# Mutating an antibody Fv against a bacterial ASCH domain protein

An arginine on a loop of the target, a bacterial ASCH domain-containing protein, was the most distinctive residue of this site: both chains of the starting antibody Fv closed around it. Every structure and binding outcome below was computed, with none measured in an experiment.

Target: MLIRNKILDEIKAGNISIIFRRWKKPGVKAGGTQMTQRGVLGIDSVKIVTEKQITESDAKAAGFKSKKDLIADLYDRDEDIYRIEVHWVGEDPRKALRADDKLSKTELDEVIAKLRKLDAGSQRGNWTQLYLQMIHDQPNTHAQILAESIGLSIPTFKPWVRKLKALGLTESLRPGYRLSPRGEKVLEALRQKHER

Starting Fv: VH: EVQLVESGGGLVQPGGSLKLSCAASGFDFDYFWMHWVRQASGKGLEWVGRIKTKDNNYATAYAASMRGRLTISRDDSKNTAFLQMNSLKSDDTAMYYCVIQANLRFDQWGQGTLVTVSS VL: DIVMTQSPLSLSVTPGEPASISCRSSQSLKQKDDPIFLEWYLQKPGQSPQPLIYLVSRRASGVPDRFSGSGSGTDFTLKIIRVEAEDAGTYYCMQAAQDPFTFGQGTRLEIK

A model of the two together, with the target as the first chain:
Amino acid sequence: MLIRNKILDEIKAGNISIIFRRWKKPGVKAGGTQMTQRGVLGIDSVKIVTEKQITESDAKAAGFKSKKDLIADLYDRDEDIYRIEVHWVGEDPRKALRADDKLSKTELDEVIAKLRKLDAGSQRGNWTQLYLQMIHDQPNTHAQILAESIGLSIPTFKPWVRKLKALGLTESLRPGYRLSPRGEKVLEALRQKHER
Amino acid sequence: EVQLVESGGGLVQPGGSLKLSCAASGFDFDYFWMHWVRQASGKGLEWVGRIKTKDNNYATAYAASMRGRLTISRDDSKNTAFLQMNSLKSDDTAMYYCVIQANLRFDQWGQGTLVTVSS
Amino acid sequence: DIVMTQSPLSLSVTPGEPASISCRSSQSLKQKDDPIFLEWYLQKPGQSPQPLIYLVSRRASGVPDRFSGSGSGTDFTLKIIRVEAEDAGTYYCMQAAQDPFTFGQGTRLEIK
């Protein structure tokens, strides 16, 4: 569900609590959450409504001056109108992980222990440092080029990079990848373990 | 500094036993797989075997020529790997190296310890 | 066991000239979509071996760019663009594609 930054800011402030969309199928579920570019929304209700069922109060809660303005924004008449009640939950937890470059020794050791477990699951041991180093050295490089440089296939290479991304160590680009600030600190710590 | 120091080599009679040690320092020993590689005087390199980490349940593998006569072990609390050799033969005479596998290669090698099997 | 065969076994090269060492495996080192675990090591006189190349073509840390590796399947090559006096020693290829790991016989490089 695409939501404009201005609207997300108003949801965060508590000024908007309802979103209206025309959909063939619902894009969200009541009781679930929605990740956005500003953070996490909680989904309180998802209901199909008719134009007659939309009130002026609903339009104002959706950030419109009037119902007329809201209906004008809902241009496609061939799809159902969904009334979605939302609230602000908090910041994107993955953004905090990726931006966290002030790791304590204990936090570094915990991340490295997770990398050690990933390495133990591989056929040839300590691959995670190699992947971090490659991405560090070759940012914005197509995954095919990176994979070919070490004789790997794309179906083998990409899943391992996604595991590093899940730890907040890499970021996907167009094309390729870069290390996050957290990934840079972890790579330096891995080098020190081998070089010390 | 990273160091691997082999010890326990020496002269032994055929049929005898010897236990080699590899003392590691300057890095996190328990994070890496450890290998043994040997080299007879004036000859090439021969892989002897390896031991993986605790996360791999310390799984081992051995060269076929050495199977049944060797035990590779490690004590991570002492940063030490071991090679127990039994039923030694004259053709086991060689320099024995311990090696760290890091970055998908044999990255660090010790200086070696000499084993001489002679009557 | 995979047998690794090096050629030549001895090579004498004038400083500044190129050198090329062949390594052939008794079976393909390519295993599905896995990397090709083919490595090169240098043993300088009186020293322990040191890594040069891993994964066929990647230089180990600190290895000069005059060293390059190539190949696939069963046929692999180490090249030195311009040989220097410090390159003297014995070069070994090794496969780590399956147990037991096996080395080539070695190639002794001498500098004239």

Binder residues carry H: (heavy) or L: (light) and are numbered sequentially along each chain, while target residues have no prefix. Each round was compared with the parent, the best design up to that point.

The arginine, Arg124, initially lay against H:Trp33, H:Leu104, L:Phe37 and L:Phe101 and hydrogen-bonded to the backbone of L:Ala96 and L:Ala97. To either side, CDR-H1 met Arg116, Lys193 and His194, and the light chain covered Leu130, Ile150 and Leu152.

## Round 1: H:D107E and L:D34E

Lengthening these aspartates in CDR-H3 and CDR-L1 was predicted to stabilize the complex greatly, and the variant became the parent. L:Asp34 had only grazed Gly151 and Leu152, whereas L:Glu34 packed against Arg124 and formed a salt bridge with it. H:Glu107 lost the aspartate's hydrogen bond to His194, and contacts with Arg116 rearranged. Glutamate's extra reach toward Arg124 is a plausible explanation, but neither mutation was tested alone.

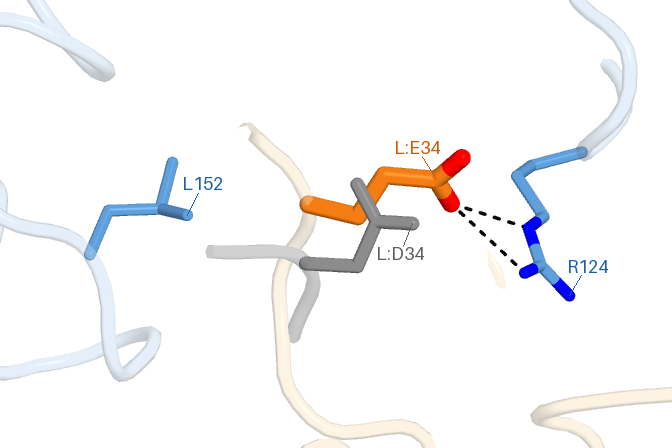
L:D34E near Arg124 and Leu152, with the old side chain in gray, the new one in orange and target residues in blue. Here and below, any dashes link polar atoms that lie close in one sampled model; the text goes by what most predictions agree on, which may be fewer bonds.

## Round 2: L:P35M and L:L55V

Predicted binding was far weaker with this pair. In the parent, L:Pro35 of CDR-L1 rested on Leu152 and L:Leu55 of CDR-L2 on Ile150. The variant could not be placed reliably on the target. Both replacements were hydrophobic, so shape may matter on this patch as well as greasiness.

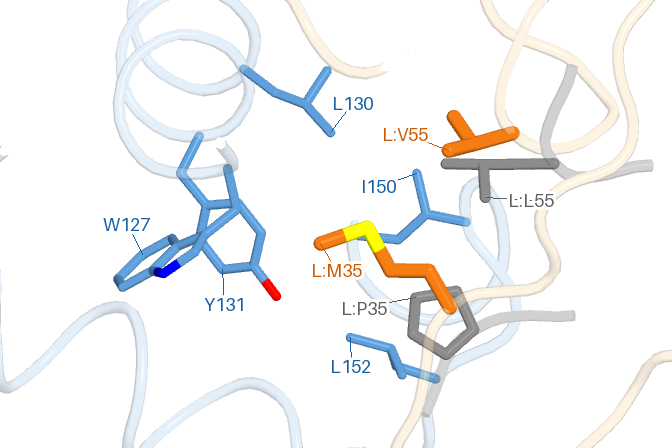
L:P35M and L:L55V with Trp127, Leu130, Tyr131, Ile150 and Leu152.

## Round 3: L:P35Y and L:R58N

This combination ranked much lower. It replaced the proline on Leu152 with a bulky ring and shortened L:Arg58 of CDR-L2, which had lain against Met134 and Ser149 and hydrogen-bonded to the latter. No dependable binding mode emerged, and the two effects could not be separated.

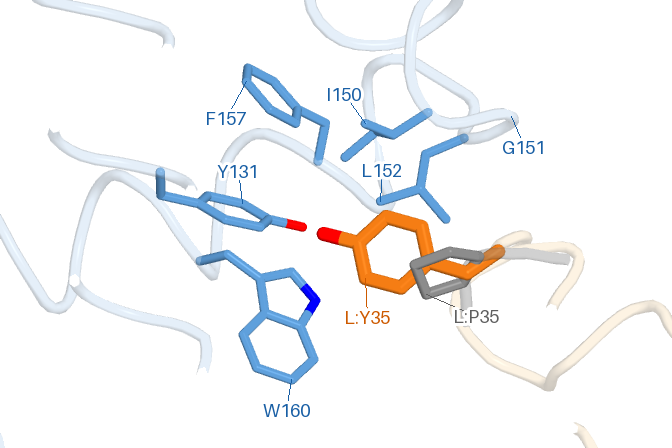
L:P35Y laid onto the parent's pose, near Tyr131, Ile150, Leu152 and Trp160.

## Round 4: H:D28S

Serine at this CDR-H1 position was predicted to be neutral, so the parent stayed. H:Asp28 had formed salt bridges with Arg116 and Lys193, while serine kept only the backbone hydrogen bond to Lys193. Nearby H:Asp30 picked up a salt bridge with Arg116, which may have compensated.

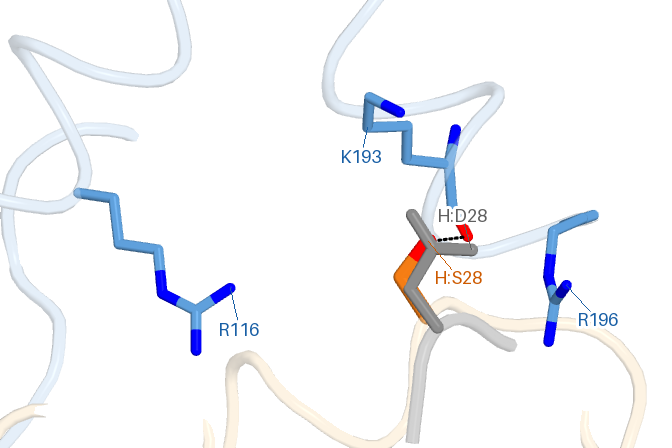
H:D28S with Arg116, Lys193 and Arg196.

## Round 5: L:P35F

Phenylalanine in CDR-L1 was predicted to destabilize the complex. It extended the proline's contact with Leu152 to Trp127, Leu130 and Ile150, but the pose shifted. Across the interface, H:Tyr31 lost its hold on Asp119 and Asn126, and H:Asp55 replaced H:Asp28 on Arg116. The extra hydrophobic packing apparently did not pay for the displacement.

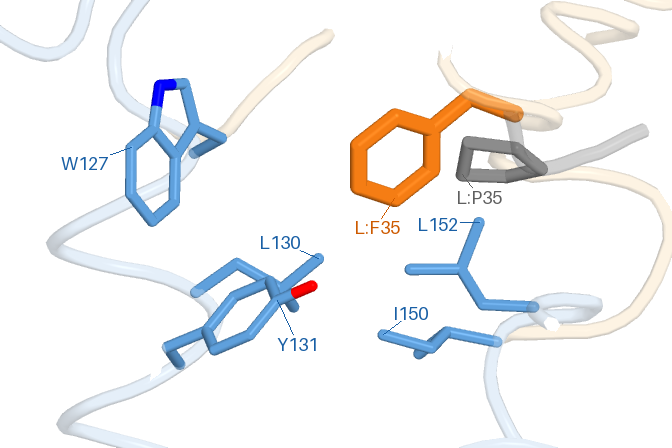
L:P35F among Trp127, Leu130, Tyr131, Ile150 and Leu152.

## Round 6: L:L55R

Arginine in CDR-L2 was predicted to be strongly deleterious. The leucine had packed on Ile150, and without it the model found no convincing complex. A long, charged side chain probably suits this nonpolar surface poorly.

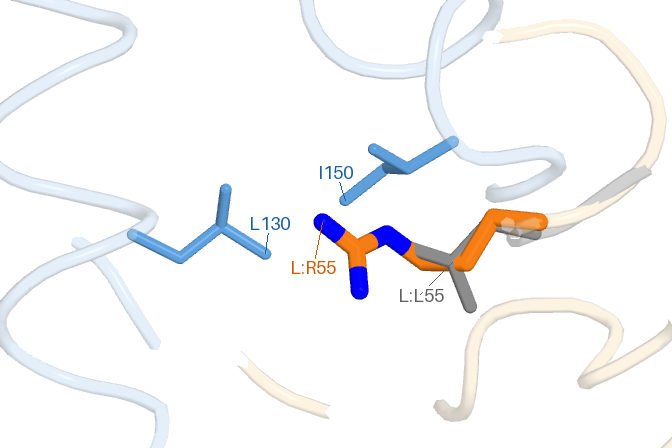
L:L55R laid onto the parent's pose, beside Leu130 and Ile150.

## Round 7: L:R58F and L:A97D

Together, these mutations made predicted binding much weaker. L:Arg58 had contacted Met134 and Ser149, and the backbone of L:Ala97 in CDR-L3 had hydrogen-bonded to Arg124. An acid near that arginine might look attractive, yet the variant's placement was too uncertain to interpret. Either mutation could have been responsible.

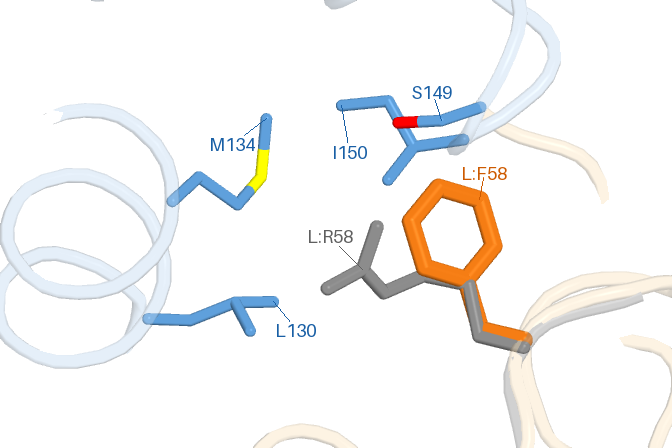
L:R58F laid onto the parent's pose, with Leu130, Met134, Ser149 and Ile150.

## Round 8: L:L55S

The serine variant ranked far below the parent. A small polar group replaced the leucine on Ile150, again leaving no trustworthy pose. Taken with the arginine result, this suggests that the position needs a hydrophobic side chain of about leucine's reach.

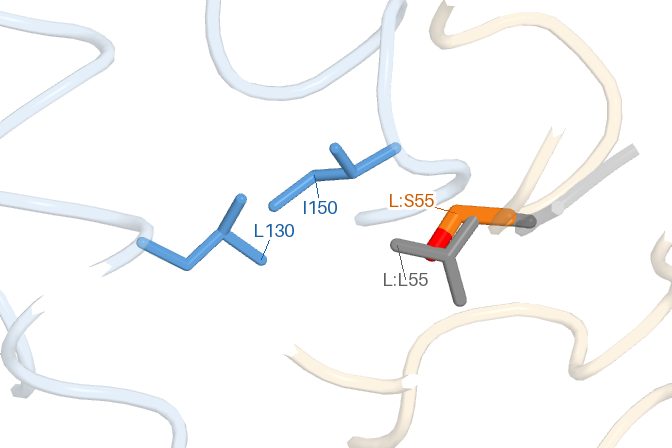
L:L55S beside Leu130 and Ile150.

## Round 9: H:L104V

Shortening this CDR-H3 residue was predicted to destabilize the complex severely. Leucine had spanned Arg124, Trp127 and Leu130, but valine reached only Trp127. Neighboring H:Asn103 also moved from Leu130 to Gln129. Valine is shorter and branches closer to the backbone, so it probably left this central pocket underfilled.

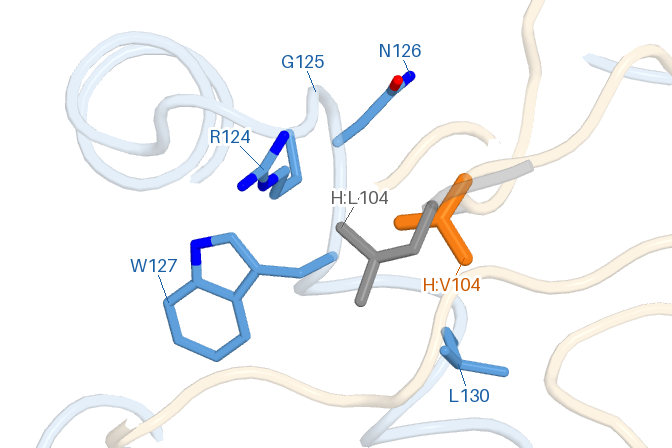
H:L104V with Arg124, Gly125, Asn126, Trp127 and Leu130.

## Round 10: L:R58L

Leucine at this CDR-L2 position left the ranking about the same and was not carried forward. It traded the arginine's contacts with Met134 and Ser149 for packing on Ile150. Meanwhile L:Ile36 and L:Ser57 gained hydrogen bonds to the backbone of Ile150 and Ser149, respectively. The positive charge therefore seemed dispensable, hinting that the accompanying mutations mattered in rounds 3 and 7, although asparagine and phenylalanine were never tested alone here.

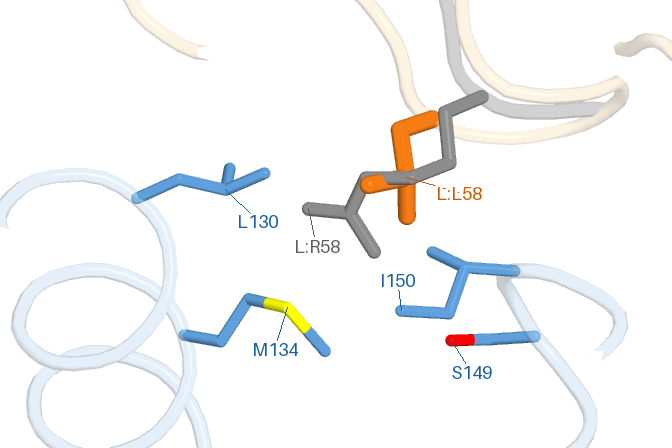
L:R58L with Leu130, Met134, Ser149 and Ile150.

## Round 11: H:F106L

This CDR-H3 mutation was predicted to be highly deleterious. Neither side chain touched the target consistently, yet H:Asn103 lost its backbone hydrogen bond to Asn126 and its packing on Leu130, and H:Leu104 came off Trp127. The phenylalanine may support the loop from behind, positioning the residues that do make contact.

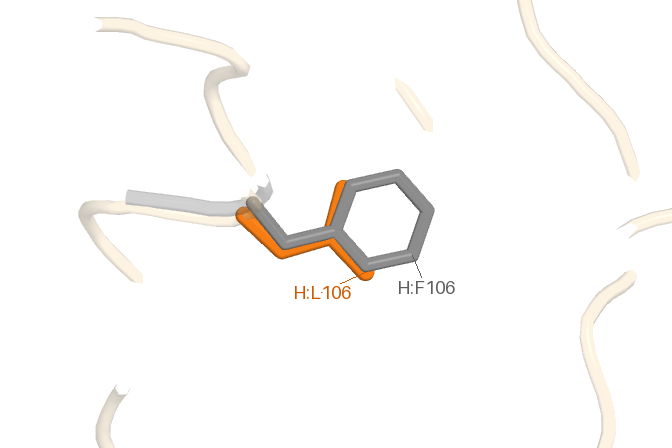
H:F106L, with no target residue close enough to be drawn.

## Round 12: H:N103F and H:L104M

Predicted binding was weaker for this CDR-H3 pair. H:Phe103 gave up the asparagine's contacts with Asn126 and Leu130 to lie against Gln129, Arg191 and His194. H:Met104 kept Trp127 and Leu130 but exchanged Arg124 for Asn126, and H:Tyr31 lost Asp119 and Asn126. Like valine, methionine missed Arg124, a possible shared cause, though the phenylalanine's contribution remained unknown.

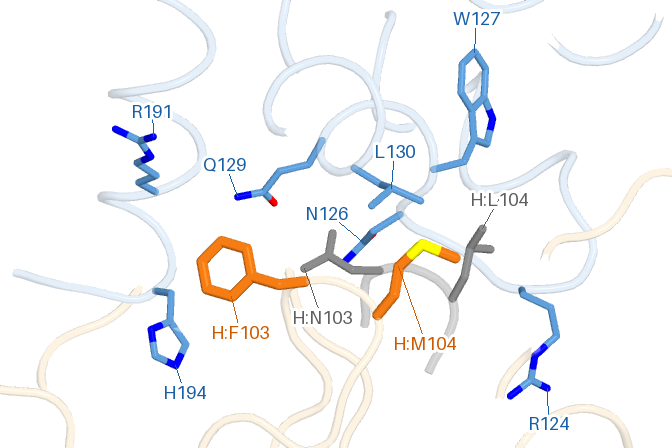
H:N103F and H:L104M with Arg124, Asn126, Trp127, Gln129, Leu130, Arg191 and His194.

## Round 13: H:Y31S

Swapping this CDR-H1 tyrosine for serine lowered the ranking sharply. The tyrosine had packed against Arg116, Asp119 and Asn126 and hydrogen-bonded to Asp119. The variant settled into no credible binding mode. Serine retains a hydroxyl but presumably lacks the surface and length to bridge those residues.

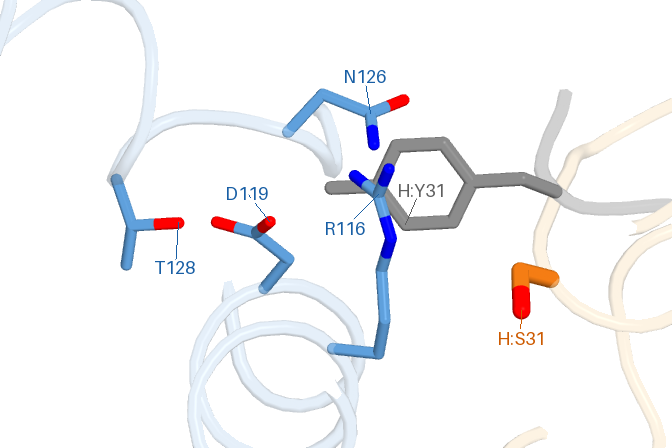
H:Y31S with Arg116, Asp119, Asn126 and Thr128.

## Round 14: L:P35N

Asparagine in CDR-L1 was predicted to destabilize the complex heavily. With the proline on Leu152 replaced, the docking became unreliable. Both a small polar residue and a large hydrophobic one had now ranked lower as single mutations. Proline may be favored because it combines a compact nonpolar surface with a constrained backbone.

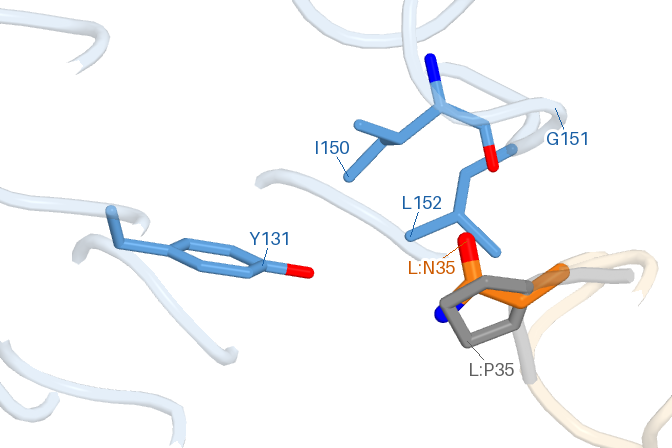
L:P35N laid onto the parent's pose, near Tyr131, Ile150, Gly151 and Leu152.

## Round 15: H:F27Y and L:D33P

The pair was predicted to be very deleterious. In CDR-H1, H:Tyr27 packed on His194 as phenylalanine had. In CDR-L1, L:Asp33 had packed against and hydrogen-bonded to Thr156, whereas proline only brushed Leu152, Thr156 and Trp160. H:Tyr31 also lost Asp119 and Asn126. The missing hydrogen bond or a distorted CDR-L1 could explain the drop, but neither mutation was isolated.

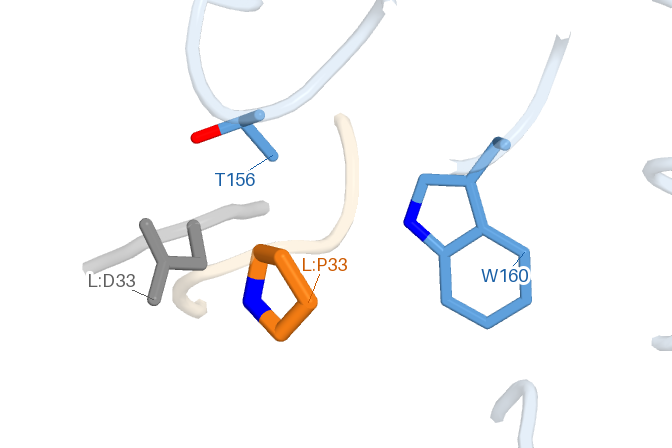
L:D33P beside Thr156 and Trp160.

## Round 16: H:F32Y

Predicted binding was stronger with tyrosine at this CDR-H1 position, and the variant became the parent. The ring kept its packing on Asn126 and His194 and added a hydrogen bond to His194. H:Glu107 also came to rest on that histidine, and H:Trp33 gained Gln123. The hydroxyl likely helped by supplying a polar partner without sacrificing the existing fit.

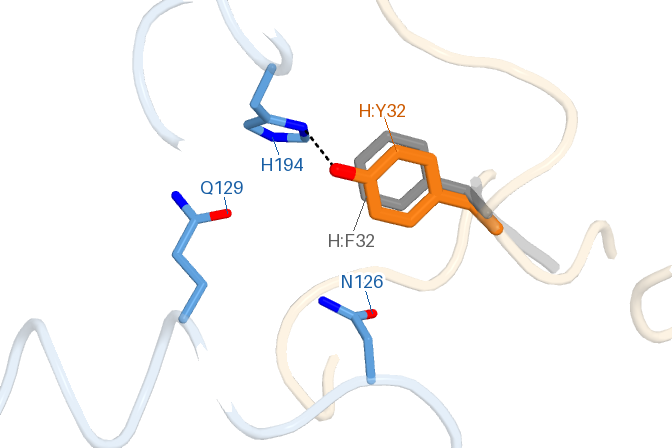
H:F32Y with Asn126, Gln129 and His194.

## Round 17: H:F27K

Lysine in CDR-H1 was predicted to be neutral and was not kept. Phenylalanine had packed on His194, while lysine lay against Arg196, bringing like charges together, and H:Glu107 lost its hydrogen bond to His194. The contacts do not explain why this cost so little.

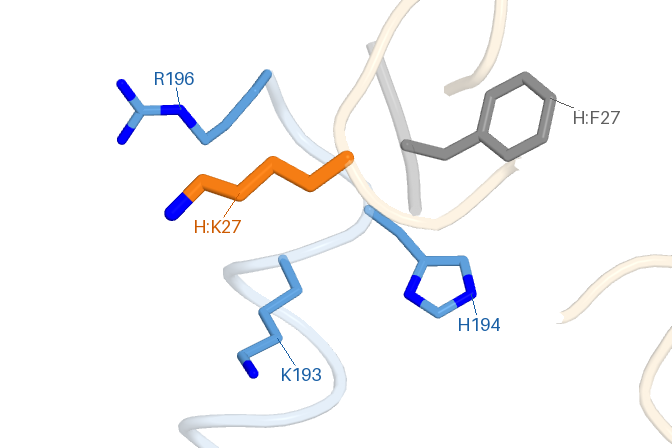
H:F27K with Lys193, His194 and Arg196.

## The resulting design

The best design carried H:F32Y, H:D107E and L:D34E. It ranked far higher than the start, and its predicted interface was of moderate confidence.

Final Fv: VH: EVQLVESGGGLVQPGGSLKLSCAASGFDFDYYWMHWVRQASGKGLEWVGRIKTKDNNYATAYAASMRGRLTISRDDSKNTAFLQMNSLKSDDTAMYYCVIQANLRFEQWGQGTLVTVSS VL: DIVMTQSPLSLSVTPGEPASISCRSSQSLKQKDEPIFLEWYLQKPGQSPQPLIYLVSRRASGVPDRFSGSGSGTDFTLKIIRVEAEDAGTYYCMQAAQDPFTFGQGTRLEIK

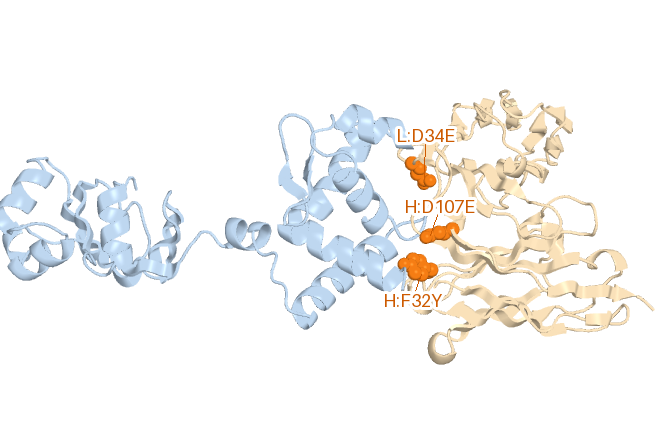
The final complex, with the target in pale blue, the binder in pale orange and side chains that differ from the start as orange spheres.

## What this target wants from a binder

The predictions favor enclosing Arg124 with aromatic rings (H:Trp33, L:Phe37), backbone hydrogen bonds (L:Ala96, L:Ala97) and an acid long enough to reach it, although L:Glu34 was only tested together with H:Glu107. They also favor H:Leu104 spanning Arg124, Trp127 and Leu130, with H:Phe106 as its likely support.

On the polar flank, tyrosines were preferred for packing and hydrogen bonding at once: H:Tyr31 at Asp119 and H:Tyr32 at His194. On the hydrophobic flank, the models favored compact L:Pro35 and nonpolar L:Leu55 against Leu152 and Ile150. H:Phe27, H:Asp28 and L:Arg58 each tolerated a very different side chain.

The predictions argue against shrinking H:Tyr31, H:Leu104 or H:Phe106, putting polar or charged groups in place of L:Leu55, and replacing L:Pro35, even with a residue that touches more of the target.